# Nanobody variants against an Acinetobacter LprI-like protein

The target is a lysozyme inhibitor LprI-like N-terminal domain-containing protein from Acinetobacter.

Target sequence: MHFLSAIILTVGSLSAMAVNAQSGGSQAYNQCLNTSYGQNKIIITCIDKELKIQEKLLKKYYKSNLENNASHQKNLEQQHQLWLNRMKQQCHFGVTSSFIEIKQKKCLLEMTKERVYYYEMKQIGYK

Starting nanobody, numbered sequentially along the chain: DVQLVESGGGLVQPGGSLRLSCAASESLFNVIAMAWYRQGPGEQRELVAVITSQGRTEYADSVKGRFTISRDNAKNMVYLLMSNLRPEDTAVYYCNRGGKNPWGQGTQVTVSS

Predicted structure:
């Protein structure tokens, strides 16, 4: 307990032994949220920044998977389009408040992060 | 050009611990998932542990709870802390970015009484 509290004073530090920088997006996103103090406009900005980072990673790993699986490229492209359509359907909440906008953007962010993970594991060969 | 250098292997008794290190060349390390693989005598190379570009970890069932993968992106290093080692953990251990060439030389881990 006290050790973790002392480590937390050095923001972003998770463990004294495994001091490894996480991907910058995840740490920057949490710091952004921590300084938002519940203000919806700031929260939306935090989500938008992280979503851009995750979309960049998604494009990178999707492209890498296409290159690594050239003989199945058409199938991978079809599966990616099906995923995009699912995300649009699941995360579409007919608008209009900042509260609903936050829910929609968090849905997009979470689904994008999960797809990045899917492509990372697929590249590594983890089942 | 990617270069991978594994180190930290050795001979240990069952129940012992080792920490393996992997030094990777500087290109693209911090945005690449990294993994440890191992190959025992007469066996195919198998995945042991993964650490994603965003720090999520996954383990083969055979090592879960005993091994810990970590990374230091500032130093382009990946580590595998192995605890409570068993004879069946005997293998040459390799780090890699998804089963792609080039591979390093690996580091031998031998668990024997």
């Amino acid at each position: 307990m006290h050790f973790l509290s002392a480590i937390i004073l050095t923001v972003g530090s998770l463990s004294a032994m495994a001091v490894n920088a996480q991907s910058g997006g995840s740490q920057a996103y949490n710091q952004c949220l921590n300084t938002s103090y519940g203000q919806n406009k700031i929260i939306i900005t935090c989500i938008d920044k992280e979503l851009k980072i995750q979309e960049k990673l998604l494009k990178k790993y999707y492209k890498s998977n296409l290159e690594n699986n050239a003989s199945h490229q058409k199938n991978l492209e079809q599966q990616h389009q099906l995923w995009l359509n699912r995300m649009k359907q699941q995360c579409h909440f007919g608008v209009t408040s900042s509260f609903i906008e936050i829910k929609q953007k968090k849905c997009l962010l979470e689904m994008t992060k999960e797809r990045v993970y899917y492509y990372e594991m697929k590249q590594i060969g983890y089942k | 050009d990617v270069q991978l250098v594994e180190s930290g292997g050795g001979l240990v008794q069952p129940g012992g611990s080792l920490r393996l290190s992997c030094a990777a060349s500087e290109s693209l390390f911090n945005v690449i998932a990294m993994a440890w693989y191992r190959q025992g005598p007469g066996e195919q190379r198998e995945l042991v542990a993964v650490i994603t570009s965003q720090g999520r970890t996954e383990y083969a069932d055979s090592v879960k709870g005993r091994f810990t993968i970590s990374r230091d992106n500032a130093k382009n290093m990946v580590y595998l802390l192995m605890s409570n080692l068993r004879p069946e953990d005997t293998a040459v251990y390799y780090c890699n970015r998804g089963g792609k060439n080039p591979w390093g030389q690996g580091t031998q881990v031998t668990v024997s009484s």

All structures and binding effects here are computed rather than measured, and may be mistaken.

## A33V and T52R

Swapping in A33V and T52R is predicted to leave the nanobody a weaker binder. In the parent, CDR1 Ala33 rests on target Ile124 and hydrogen-bonds through its backbone to target Tyr61, while CDR2 Thr52 lies against target Tyr117 and Glu120. The mutant has no reliable pose. Either larger side chain could crowd the interface, and the starting design remains the parent.

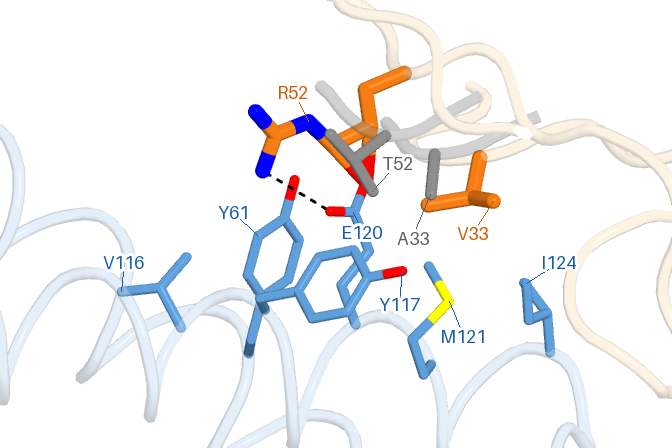
A33V and T52R near target Tyr61, Tyr117, Glu120 and Ile124, with old side chains gray, new ones orange and target residues blue. Dashes in these pictures mark polar contacts in a single prediction; a bond that most other predictions lack is treated as absent in the text.

## S53D and G55N

The CDR2 pair S53D and G55N is expected to weaken binding. Binder Ser53 hydrogen-bonds to target Glu120 through both backbone and side chain, whereas Gly55 has no lasting contact. The mutant cannot be placed with confidence. Repulsion between aspartate and Glu120 is plausible, though Asn55 may contribute. Neither change is kept.

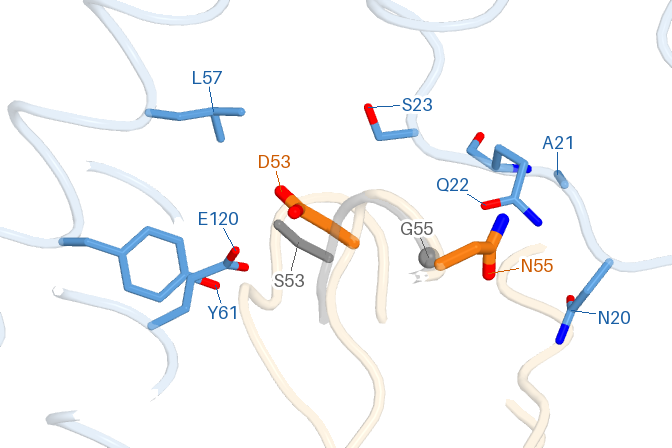
S53D and G55N overlaid on the parent's pose, near target Leu57, Tyr61 and Glu120.

## A33N and Q54L

For the A33N and Q54L mutant, predicted binding strength shrinks. Asparagine brings a larger, polar group to the nonpolar contact with target Ile124. In CDR2, leucine cannot reproduce the hydrogen bond from binder Gln54 to the target's own Gln54, although it might still touch target Leu57. No dependable pose emerges, and both changes are dropped.

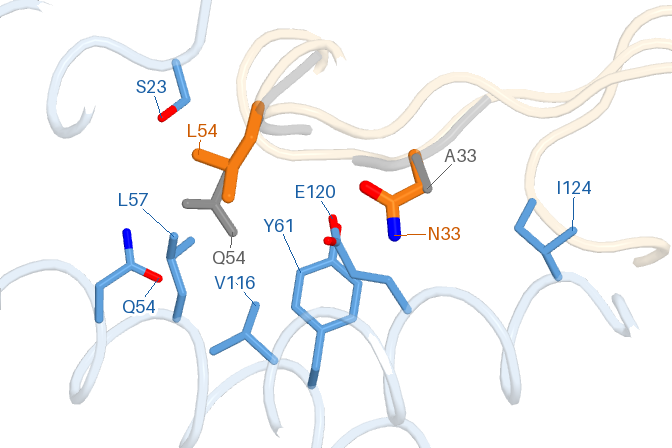
A33N and Q54L overlaid on the parent's pose, near target Gln54, Leu57, Tyr61 and Ile124.

## E58F and G99H

With E58F and G99H, modelled binding improves greatly. CDR2 Glu58 hydrogen-bonds to target Tyr117 and Tyr126 and lies against both, as well as Met121. Phenylalanine gives up those bonds but packs against Met121 and Tyr126, a greasy surface that may suit a ring better than a charge. In CDR3, His99 grazes target Gln123, Ile124 and Gly125, where glycine had no stable contact. Either change could account for the gain, and this mutant becomes the parent.

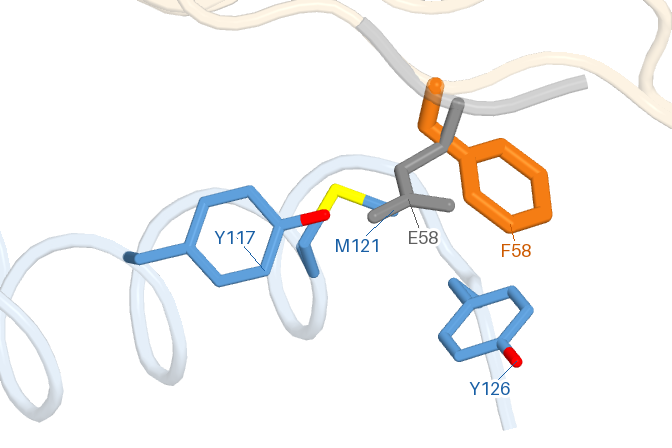
E58F beside target Tyr117, Met121 and Tyr126.

## T52F and F58W

The predicted grip of the T52F and F58W mutant loosens sharply. Both changes add bulk to CDR2, where Thr52 meets target Tyr117 and Glu120 and Phe58 meets target Met121 and Tyr126. The pose becomes uncertain, perhaps because one or both rings are too large. The parent is retained.

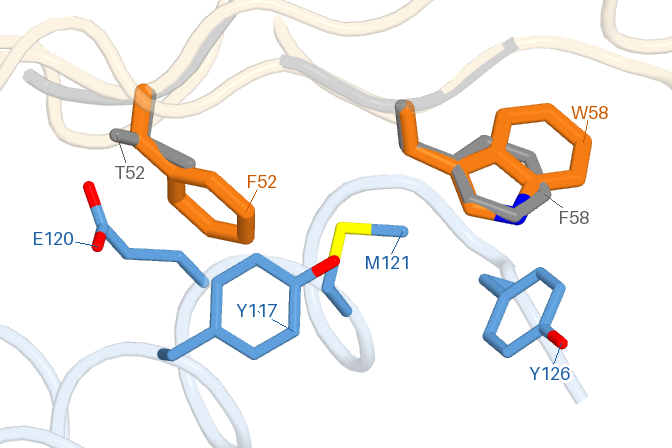
T52F and F58W overlaid on the parent's pose, near target Tyr117, Glu120, Met121 and Tyr126.

## R56Q

Introducing R56Q is predicted to make the nanobody a weaker binder. CDR2 Arg56 forms a salt bridge with target Glu114 and lies along target Tyr117. The shorter, neutral glutamine loses the bridge and only brushes the tyrosine. Binder Ile32 gains contact with target Tyr61, but this apparently cannot compensate, so arginine stays.

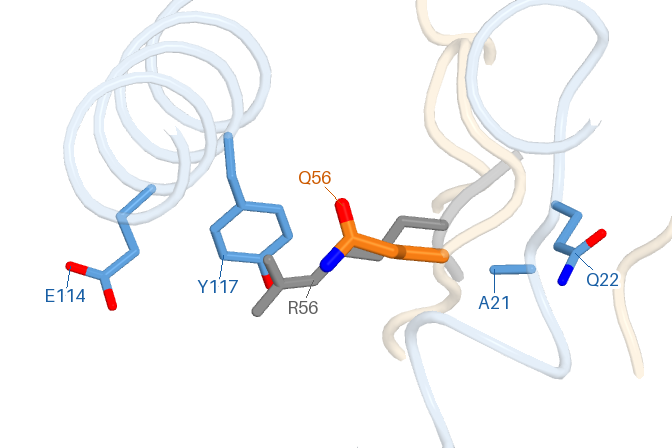
R56Q near target Glu114 and Tyr117.

## N101S

N101S is expected to improve binding. Neither asparagine nor serine at this CDR3 position holds a contact with the target. Nearby, however, binder His99 now packs against target Asn68 and makes a backbone-to-backbone hydrogen bond with target Gln123. The benefit therefore seems indirect, with the smaller residue perhaps letting the loop settle closer. This mutant becomes the parent.

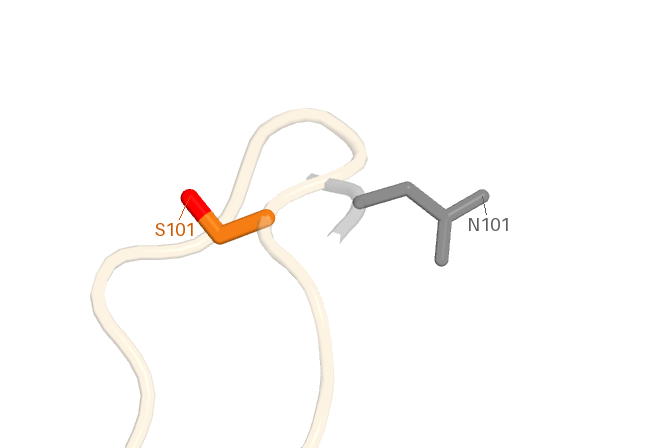
N101S, with no target residue close enough to be drawn.

## V50S and T52I

For the V50S and T52I mutant, computed binding strength falls steeply. CDR2 Val50 covers target Met121 and Ile124, nonpolar neighbours poorly matched by a small, polar serine. Isoleucine keeps the branching of Thr52 but trades its hydroxyl for more hydrocarbon beside target Glu120. With no trustworthy pose, either explanation remains possible, and both changes are discarded.

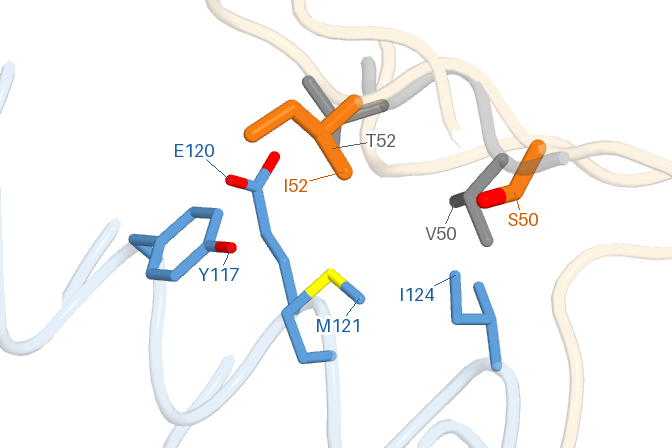
V50S and T52I near target Tyr117, Glu120, Met121 and Ile124.

## S53N and R97L

With S53N and R97L, modelled binding worsens greatly. In the parent, Ser53 hydrogen-bonds to target Tyr61 and Glu120, but Asn53 has only a backbone bond to Glu120. CDR3 Arg97 lightly touches target Gln123 and Ile124, while Leu97 makes a backbone hydrogen bond to Gln123. The pose shifts, and binder His99 loses its packing against target Asn68. One new bond seemingly cannot offset these losses, and the parent stands.

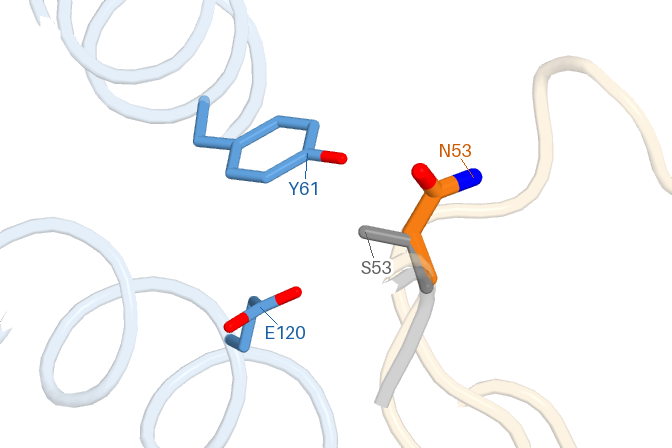
S53N beside target Tyr61 and Glu120.

## T52Y

The predicted grip of the T52Y mutant loosens drastically, and no reliable pose remains. Here position 52 changes alone. Tyrosine retains a hydroxyl but carries it on a large ring, where compact threonine fits against target Tyr117 and Glu120. Limited room would also be consistent with the mutants carrying arginine, phenylalanine or isoleucine here. Threonine stays.

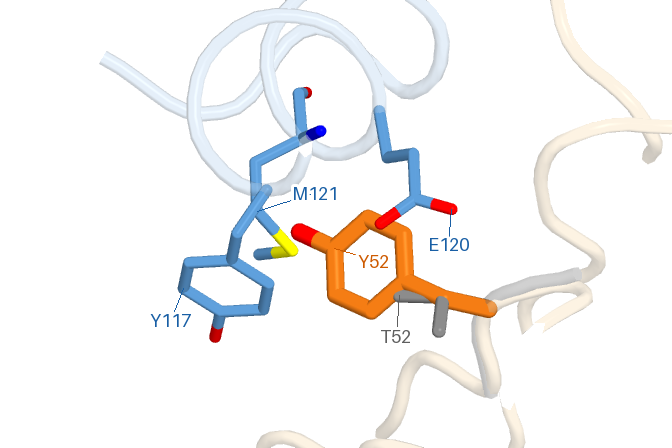
T52Y overlaid on the parent's pose, near target Tyr117, Glu120 and Met121.

## N30Y

Swapping in N30Y is predicted to leave the nanobody about as good a binder. CDR1 Asn30 only skims target Lys60, and tyrosine finds no stable partner. Meanwhile, target Tyr61 gains a hydrogen bond to the backbone of binder Ala33 and loses one to binder Ser53, an exchange that may roughly cancel. The change is not carried forward.

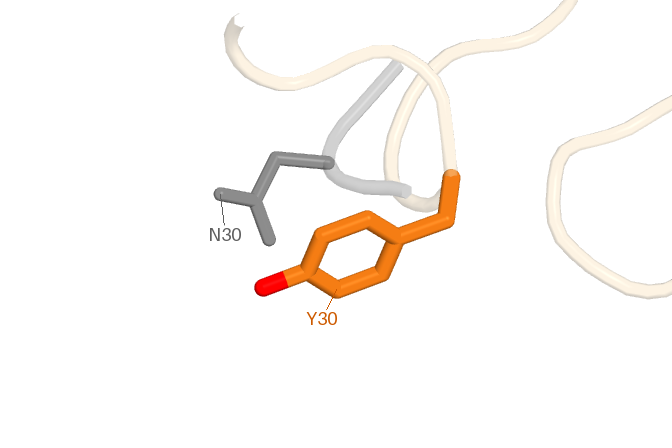
N30Y with the parent overlaid on the new pose and no target residue close enough to be drawn.

## R56E

R56E is expected to weaken binding severely. Reversing the charge replaces the attraction to target Glu114 with likely repulsion. The nanobody adopts a different pose, in which Glu56 forms a salt bridge with target Arg115 and packs against target Tyr118 instead of Tyr117. A new salt bridge is thus no guarantee of a better interface, and the parent is kept.

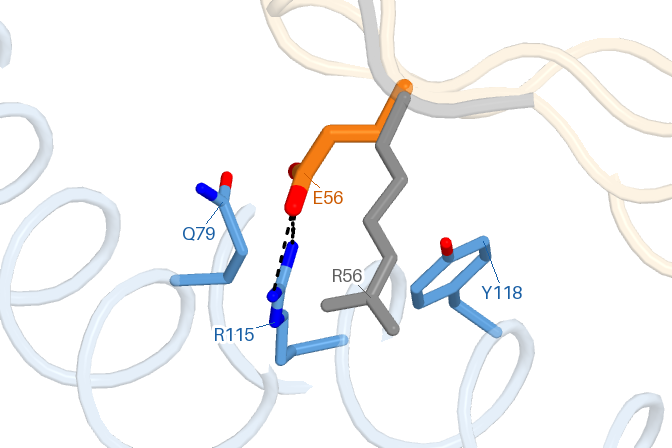
R56E near target Gln79, Arg115 and Tyr118, with the parent overlaid on the new pose.

## S53R and G98K

For the S53R and G98K mutant, predicted binding strength drops sharply. Arginine might complement target Glu120 in charge, but it is far longer than the serine that links Glu120 and Tyr61. Lysine adds a long, charged chain where CDR3 Gly98 just reaches target Gln123 and Ile124. The pose is unresolved, possibly through crowding at either site, and neither change is adopted.

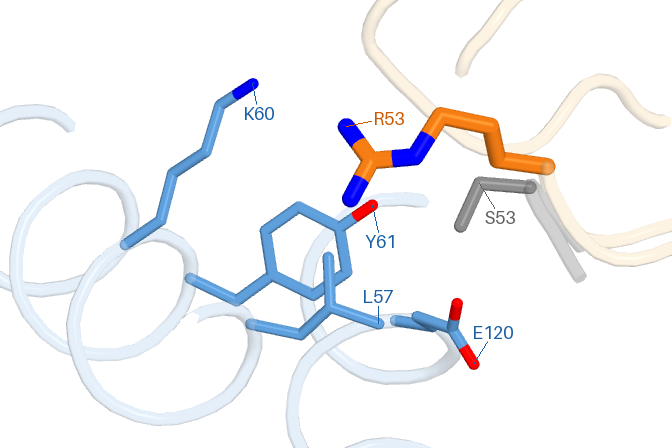
S53R overlaid on the parent's pose, near target Leu57, Lys60, Tyr61 and Glu120.

## R97L and G98M

With R97L and G98M, modelled binding worsens greatly. Binder Arg97 and Gly98 touch target Gln123 and Ile124 only lightly, yet the mutant has no convincing pose. These slight contacts do not explain the loss, so the pair may instead help shape CDR3. Each position also changes in an earlier weakened mutant, but never alone. The parent is unchanged.

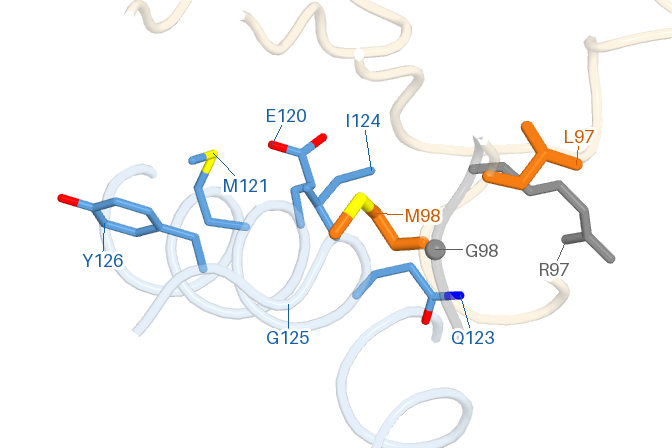
R97L and G98M overlaid on the parent's pose, near target Gln123, Ile124 and Gly125.

## F29A and G55S

The predicted grip of the F29A and G55S mutant tightens. Neither position 29 in CDR1 nor position 55 in CDR2 makes a persistent target contact, before or after. The pose shifts, which may reflect altered loop shapes, but the contacts do not explain the gain or show which change supplies it. This mutant becomes the parent.

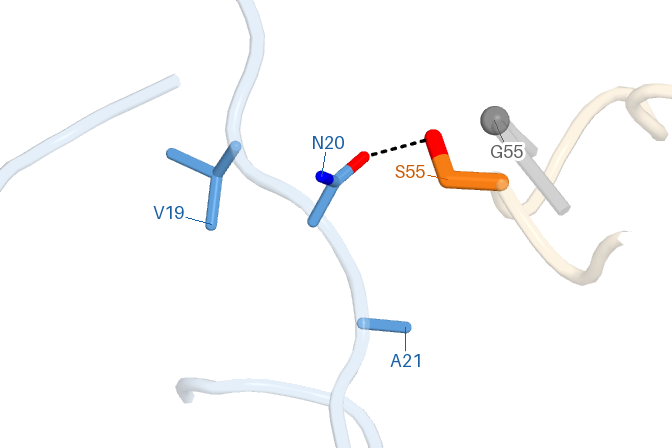
G55S near target Val19, Asn20 and Ala21.

## R56M

Introducing R56M is predicted to leave the nanobody a far weaker binder. Methionine offers a long chain that could lie along target Tyr117, but no charge to pair with target Glu114. No credible pose is found. Together with the glutamine and glutamate mutants, this suggests that the positive charge matters, and Arg56 is retained.

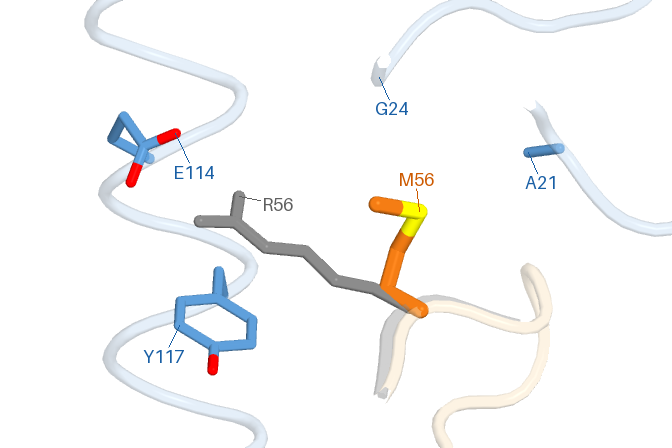
R56M overlaid on the parent's pose, near target Glu114 and Tyr117.

## The resulting design

The best design carries F29A, G55S, E58F, G99H and N101S. It is predicted to bind far better than the starting nanobody, with a confidently modelled interface.

Final sequence: DVQLVESGGGLVQPGGSLRLSCAASESLANVIAMAWYRQGPGEQRELVAVITSQSRTFYADSVKGRFTISRDNAKNMVYLLMSNLRPEDTAVYYCNRGHKSPWGQGTQVTVSS

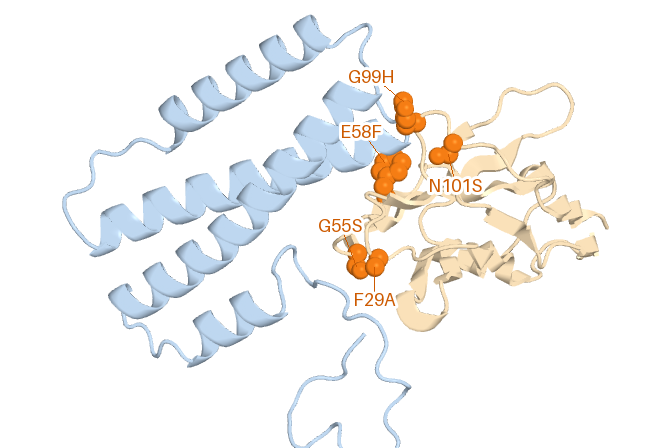
The whole final complex, with the target pale blue, the binder pale orange and side chains that differ from the start as orange spheres.

## What this target wants from a binder

The predictions favor nonpolar cover for target Met121, Ile124 and Tyr126, supplied by binder Ala33, Ala35, Leu47, Val50 and Phe58. Framework Tyr37 adds a hydrogen bond to the backbone of target Ile124, and binder Ile32 lies against target Tyr61, Glu120 and Gln123.

In CDR2, they favor a compact threonine at 52, a small hydrogen-bonding serine at 53 for target Tyr61 and Glu120, and arginine at 56 for target Glu114 and Tyr117. Binder Gln54 supplies a further hydrogen bond to target Gln54. In CDR3, His99 engages target Asn68 and the backbone of Gln123, apparently helped by a small serine at 101.

The clearest changes to avoid are a large ring at 52 and loss of the positive charge at 56. Larger residues at binder positions 33, 53 and 98, serine at 50, tryptophan at 58 and leucine at 54 or 97 also accompany weaker predicted binding, although the evidence for these comes only from paired changes.